Researcher: The target is an FeS cluster biogenesis domain-containing protein from Bacillota: MKITVTDDAAKKLQRYTDDSNAVLLLDFDDGVGALSKVGVCSLNSDFRILVVSKDMDYKKDYNEVIDSNIGKFYYKGYSKMYMDDNMKISLNTNNSLLRLTGDNSGELMPALSIQDFR

The starting binder is a nanobody: AVQLQASGGGFVQPGGSLRLSCAASGFTFSIDIMGWFRQAPGKEREFVSAIKLKSGTTYYADSVKGRFTISRDNSKNTVYLQMNSLRAEDTATYYCAATLRLPASAGGYRSYWGQGTQVTVSS

The predicted pose of the binder on its target:
Amino acid sequence: MKITVTDDAAKKLQRYTDDSNAVLLLDFDDGVGALSKVGVCSLNSDFRILVVSKDMDYKKDYNEVIDSNIGKFYYKGYSKMYMDDNMKISLNTNNSLLRLTGDNSGELMPALSIQDFR
Amino acid sequence: AVQLQASGGGFVQPGGSLRLSCAASGFTFSIDIMGWFRQAPGKEREFVSAIKLKSGTTYYADSVKGRFTISRDNSKNTVYLQMNSLRAEDTATYYCAATLRLPASAGGYRSYWGQGTQVTVSS
């Protein structure tokens, strides 16, 4: 699996990729895991980018890794079922929100939010 | 009304077997993925297994690989979890989940959770 981040999307993430203590997670928020926003009673399951610190215990749940042109994204291994082998993070210039797409699945998340837990 | 009806839990000795089933009804969109999560008392809910209903592609947590087998019956929107070589660590409430890919205008995914069925592995 790999993620391609477009140049304008990479600029939005630059303050996190410039921090040597920051770790990026690609999160399928289905209510499972300590960082879940929605809890297990939610009906919405959204992809998010999470930013955590290297000393946080993120690897317990986010146990697999995807390479990208801007670095690594850790993810919950079972959530690969909702992903493509080739994904793209791009910028919607109309609203300045990030967007996640896959070569086979199309639009996985039209508004890919960032949550900073550092 | 959307329902996920899980059944087949029970009491079993270590090394024993159980078969769980989960039937989905009332869905207006096609279900993309069905699967199982489990939650032991005092612990977070954890992934067990899932299957893509169209392709049959399966995924298993490392802790259950080789012991558990997920299968589907698409004519009934039903999945089964065959649990063999059960261990005390498998004791938990098992929850069925269904995930739908929403149309582009709605965006994203929607997940539904069943009420759970208890599995207790004890000598």

How does it sit?

Modeller: All structures and binding effects here are computed, and none has been tested experimentally. Numbering runs sequentially along each chain, not by an antibody scheme.

In CDR3, Tyr109 and Ser111 pair backbone to backbone with target Ser45 and Leu43, while Arg101 hydrogen-bonds to the backbone of target Ser105 and Glu107. Binder Ile33, Phe47, Lys52 and Tyr59 cover the target's helical patch around Tyr78, Met81 and Tyr82. Framework Phe37 and Trp113 rest against target Val32.

Researcher: True or false: S111F changes binding very little.

Modeller: False; predicted binding deteriorates. Besides its backbone pairing, Ser111 hydrogen-bonds to target Ser45. Phenylalanine has no hydroxyl and may crowd the site, but the variant cannot be placed reliably.

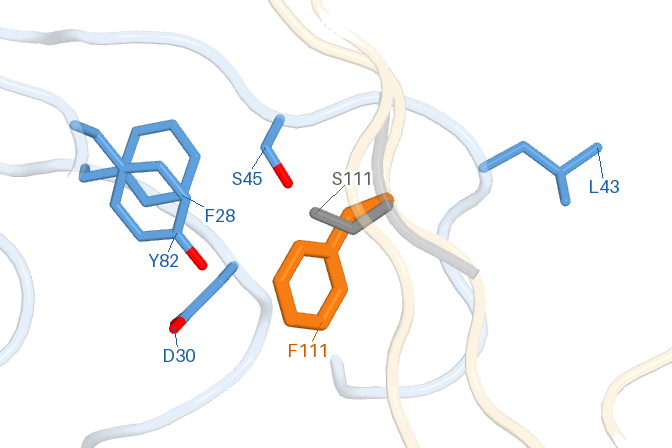
S111F beside target Phe28, Asp30, Leu43, Ser45 and Tyr82, with the old side chain gray, the new one orange and target residues blue. Here and below, any dashes link polar atoms that lie close in one sampled model; some don't hold up in repeat predictions, and the text doesn't count them.

Researcher: Is L102R likely to gain or lose affinity?

Modeller: It is predicted to gain a great deal, and becomes the best design so far. Leu102 has no steady partner, whereas Arg102 lies against target Asn44 and forms a salt bridge with Asp46. Some contacts shift elsewhere, but giving an idle CDR3 position a complementary charge probably explains the gain.

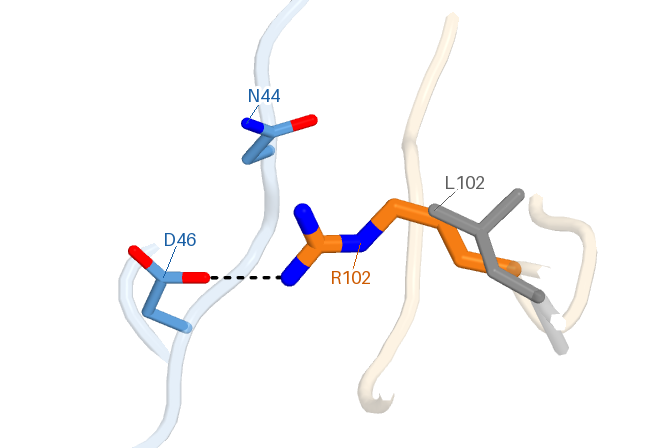
L102R with target Asn44 and Asp46.

Researcher: Keeping Arg102, is S111D a help, a hindrance or neither?

Modeller: A severe hindrance in the prediction, with no dependable binding pose. Serine's neutral hydrogen bond to target Ser45 may be hard to replace with a carboxylate, which is costly to bury and could repel target Asp30.

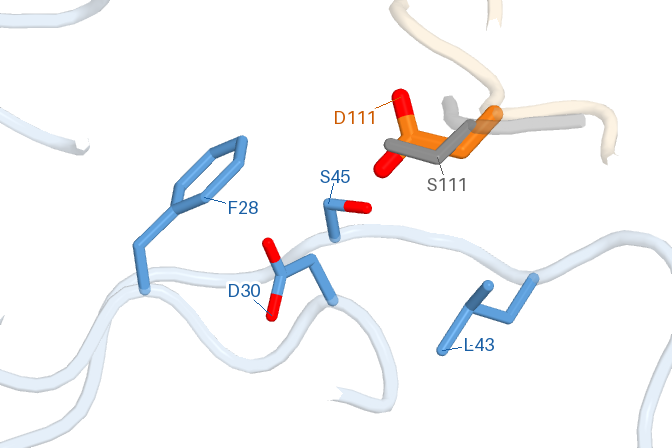
S111D laid onto the earlier design's pose, near target Phe28, Asp30, Leu43 and Ser45.

Researcher: True or false: Y109L makes little difference against the best design so far.

Modeller: False; modelled binding falls sharply. Tyr109 nestles against target Phe28, Phe47 and Tyr82 and hydrogen-bonds to the Tyr82 backbone. The variant's placement is uncertain, but leucine has neither the ring nor the hydroxyl that seem to suit this aromatic pocket.

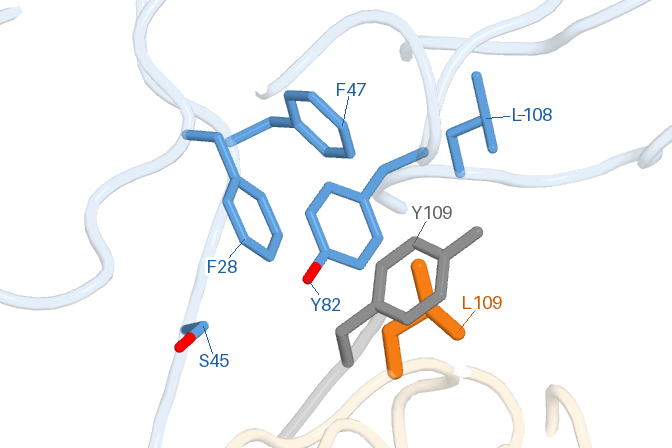
Y109L among target Phe28, Ser45, Phe47, Tyr82 and Leu108.

Researcher: Would S30G with Y59M gain or lose affinity?

Modeller: A gain is expected, and both carry forward. Position 30 in CDR1 has no stable contact either way. In CDR2, Tyr59 by now packs only against target Met81, while Met59 reaches Tyr78, Lys80 and Met81. A flexible hydrophobic chain may follow that helix better, though neither substitution is assessed alone.

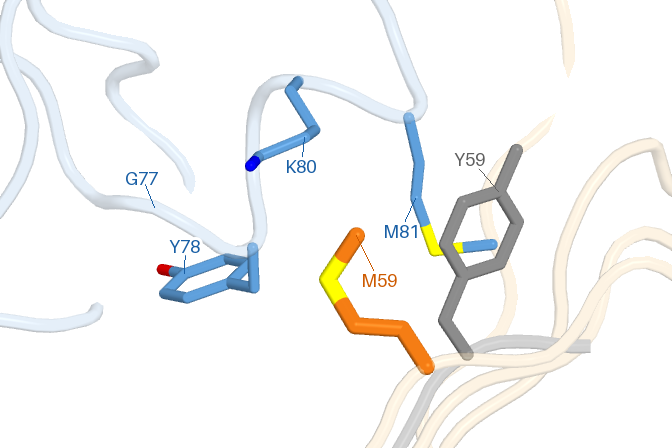
Y59M with target Gly77, Tyr78, Lys80 and Met81.

Researcher: What is your verdict on M59F with Y109Q?

Modeller: A major predicted hindrance. Met59 covers the target helix and Tyr109 fills the aromatic pocket, and with both replaced no convincing complex emerges. Polar glutamine is plausibly a poor match for the pocket, but Phe59 could contribute too.

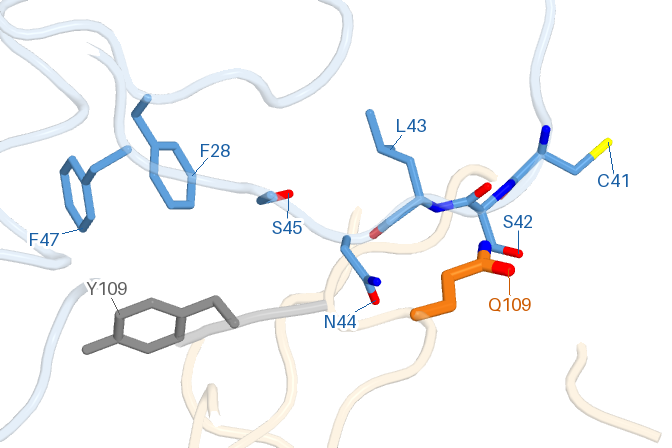
Y109Q laid onto the earlier design's pose, near target Phe28, Leu43, Ser45 and Phe47.

Researcher: True or false: Y109T with S111L leaves binding much as it is.

Modeller: False; computed binding is far worse. Both original residues pair with the target strand at Leu43 and Ser45, and the new contacts are unresolved. Threonine probably underfills the pocket, while leucine adds bulk and removes serine's hydroxyl. Their effects cannot be separated.

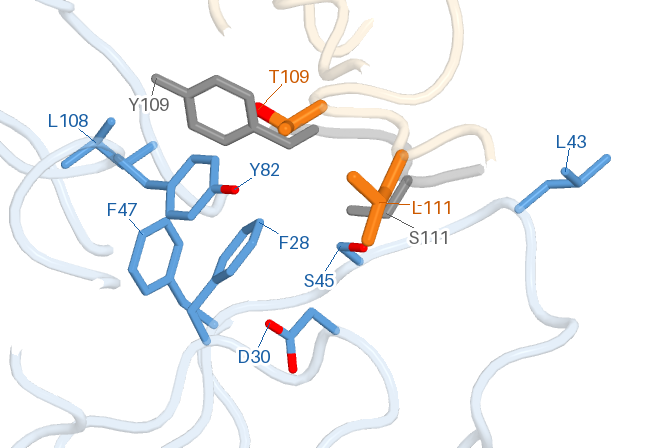
Y109T and S111L with target Phe28, Leu43, Ser45, Phe47 and Tyr82.

Researcher: Assess A106E: affinity gained or lost?

Modeller: Gained, by the prediction, making this the best design so far. Ala106 grazes target Pro110, and Glu106 only brushes Met109 and Pro110, which explains little. Nearby, however, binder Gly108 gains a backbone hydrogen bond with target Leu108, Ala104 meets target Glu107, and Arg110 settles against target Asn44. The benefit may come from how the loop sits.

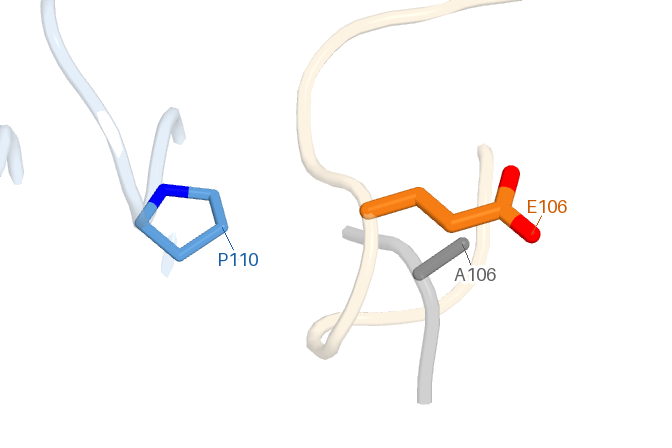
A106E beside target Pro110.

Researcher: On that design, does S105R with R110F help or hinder?

Modeller: It is predicted to hinder greatly, leaving no trustworthy pose. Binder Ser105 only skims target Pro110, but Arg110 lies along Ser42, Leu43 and Asn44 of the target, hydrogen-bonding to Ser42 and Asn44. A phenyl ring cannot make those bonds, although Arg105 may share the blame.

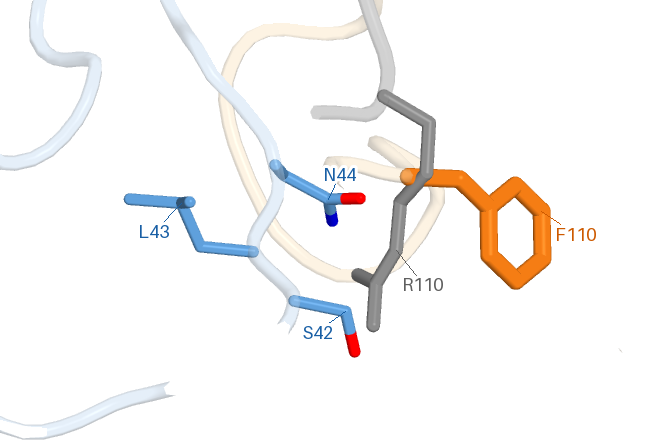
R110F laid onto the earlier design's pose, along target Ser42, Leu43 and Asn44.

Researcher: True or false: T99W with Y109F hardly alters binding.

Modeller: False; predicted binding weakens. Thr99 contacts target Tyr82, and Trp99 adds Phe28. Phe109 keeps the strand pairing but loses target Phe47 and the hydrogen bond to the Tyr82 backbone. The missing hydroxyl may matter, as may tryptophan's bulk beside the same pocket.

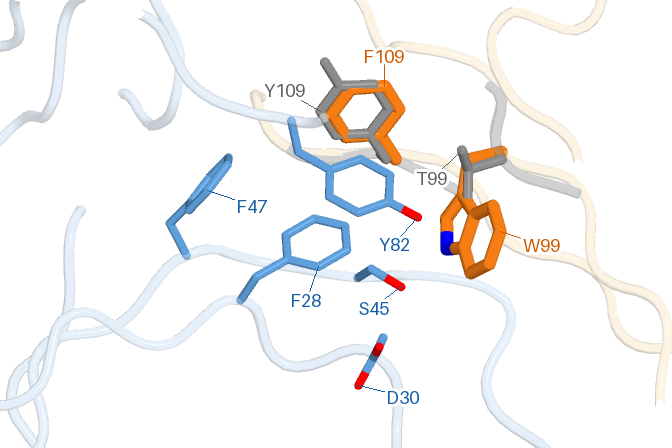
Y109F and T99W with target Phe28, Asp30, Ser45, Phe47 and Tyr82.

Researcher: Is S111T likely to raise or lower affinity?

Modeller: Likely neither; modelled affinity holds, and Ser111 stays. Threonine preserves the backbone pairing with target Leu43 and the hydrogen bond to Ser45, suggesting that either small hydroxyl side chain fits.

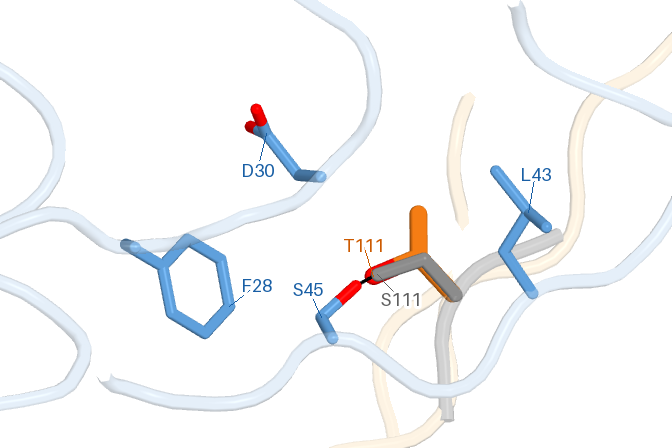
S111T with target Phe28, Asp30, Leu43 and Ser45.

Researcher: Your verdict on Y112L: help, hindrance or neither?

Modeller: A hindrance to predicted binding. Tyr112 now rests on target Ser42, whereas leucine scarcely reaches Leu43. Binder Arg110 also loses its hold on Ser42, and framework Glu44 loses a salt bridge with target Lys60. The broad ring may help seat this edge of the interface.

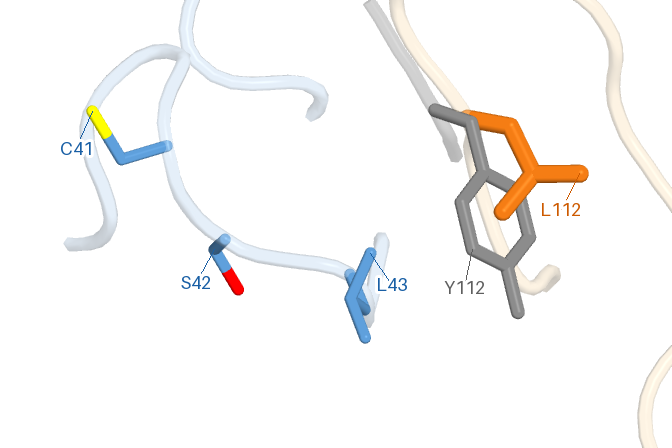
Y112L beside target Cys41, Ser42 and Leu43.

Researcher: True or false: R110I has little effect.

Modeller: False; expected binding declines. Arginine's packing and hydrogen bonds give way to glancing contact with target Leu43 and Asn44, and binder Trp113 loses its bond to the backbone of target Asp30. This stretch appears to favor a long polar side chain over a hydrophobic one.

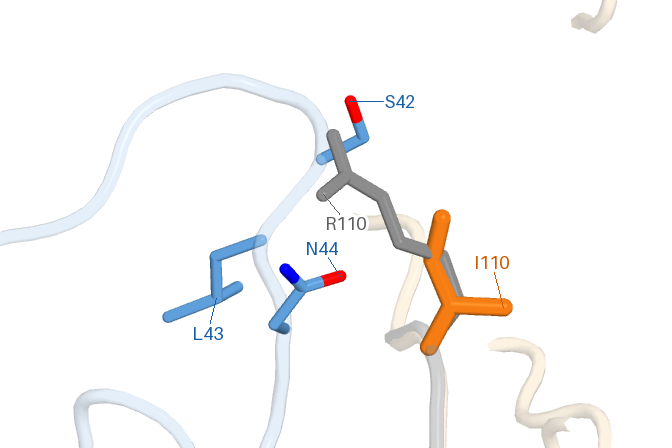
R110I along target Ser42, Leu43 and Asn44.

Researcher: Assess E106D together with G107Y.

Modeller: A large loss of affinity is predicted. Binder position 106 stays peripheral, while Tyr107 packs against target Met109 and Pro110, which glycine only brushes. Yet binder Gly108 loses its backbone bond with target Leu108, Ala104 leaves target Glu107, and Tyr109 leaves target Phe47. Glycine may permit a loop shape that tyrosine resists, though the shorter Asp106 could also be responsible.

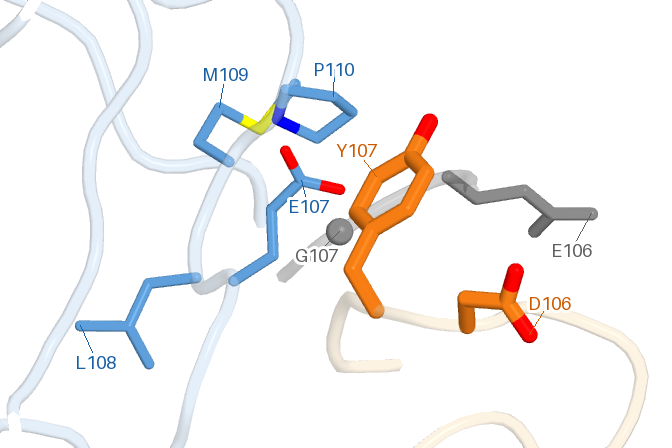
G107Y and E106D with target Glu107, Leu108, Met109 and Pro110.

Researcher: Would you call Y109W a help or a hindrance?

Modeller: A hindrance, as modelled. Tryptophan retains packing against target Phe28 and Tyr82 and the hydrogen bonds to Ser45 and Tyr82, but loses Phe47. The larger ring apparently mimics much of tyrosine's chemistry without matching its fit.

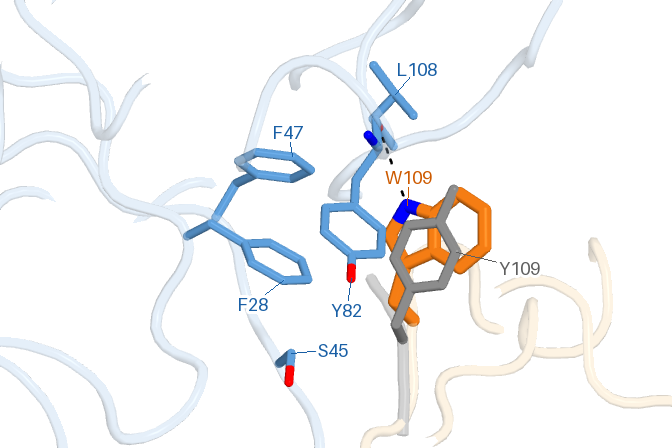
Y109W among target Phe28, Ser45, Phe47, Tyr82 and Leu108.

Researcher: True or false: R102S changes binding very little.

Modeller: False; predicted binding drops steeply. Serine makes no lasting contact, so the packing against target Asn44 and the salt bridge with Asp46 both vanish. As with leucine here, that points to the value of arginine's reach and positive charge.

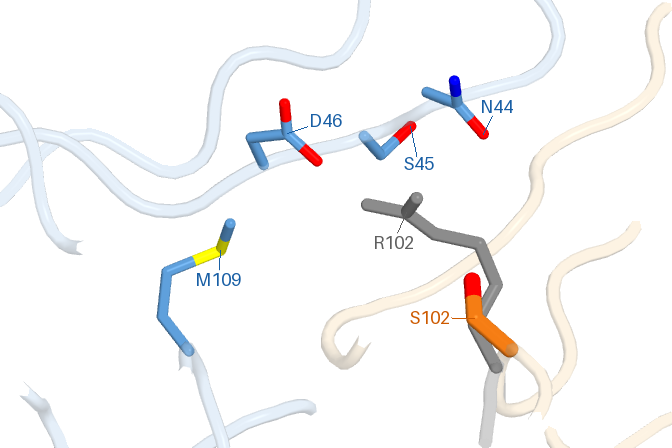
R102S with target Asn44, Ser45, Asp46 and Met109.

Researcher: Should S111H gain or lose affinity?

Modeller: It is expected to lose affinity. Histidine keeps the hydrogen bonds with target Leu43 and Ser45 and adds contact with Asp30, but neighboring binder Arg110 loses its contacts with target Ser42 and its packing against Asn44. Accommodating a larger residue seems to disturb the adjacent fit.

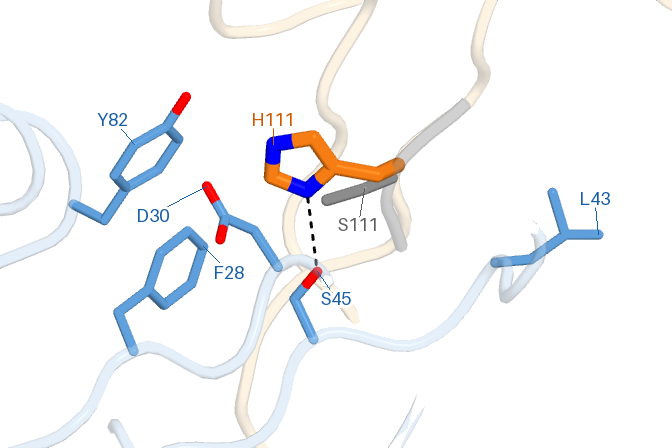
S111H with target Phe28, Asp30, Leu43, Ser45 and Tyr82.

Researcher: Which design ranks best overall?

Modeller: The one carrying S30G, Y59M, L102R and A106E, which has a confidently modelled interface and is predicted to bind far better than the start: AVQLQASGGGFVQPGGSLRLSCAASGFTFGIDIMGWFRQAPGKEREFVSAIKLKSGTTMYADSVKGRFTISRDNSKNTVYLQMNSLRAEDTATYYCAATLRRPASEGGYRSYWGQGTQVTVSS

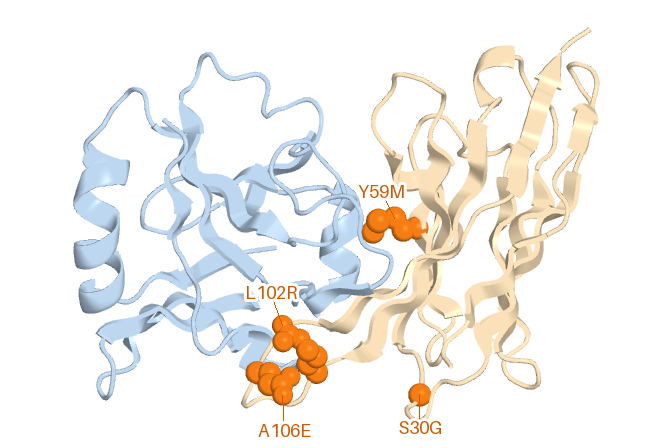
The final complex, with the target pale blue, the binder pale orange and the side chains that differ from the start as orange spheres.

Researcher: What does this target want from a binder?

Modeller: The predictions favor a CDR3 that pairs with the target strand from Ser42 to Ser45. Along it, they prefer tyrosine at binder position 109 for the aromatic pocket, arginine at 110 for target Ser42 and Asn44, serine or threonine at 111, and tyrosine over leucine at 112. Arginine at 102, facing target Asp46, is strongly favored.

Around that core, they favor Glu106 in a binder loop that keeps Gly107 and lets Gly108 bond with target Leu108. The best design also covers the target helix with hydrophobic Ile33, Phe37, Phe47 and Met59, though methionine's gain is seen only alongside Gly30.

They argue against bulk or negative charge at binder position 111, a smaller or larger substitute for Tyr109, hydrophobic residues at 110, and removing the charge at 102. Extra packing at one position is no predicted advantage when neighboring hydrogen bonds and pocket contacts are lost with it.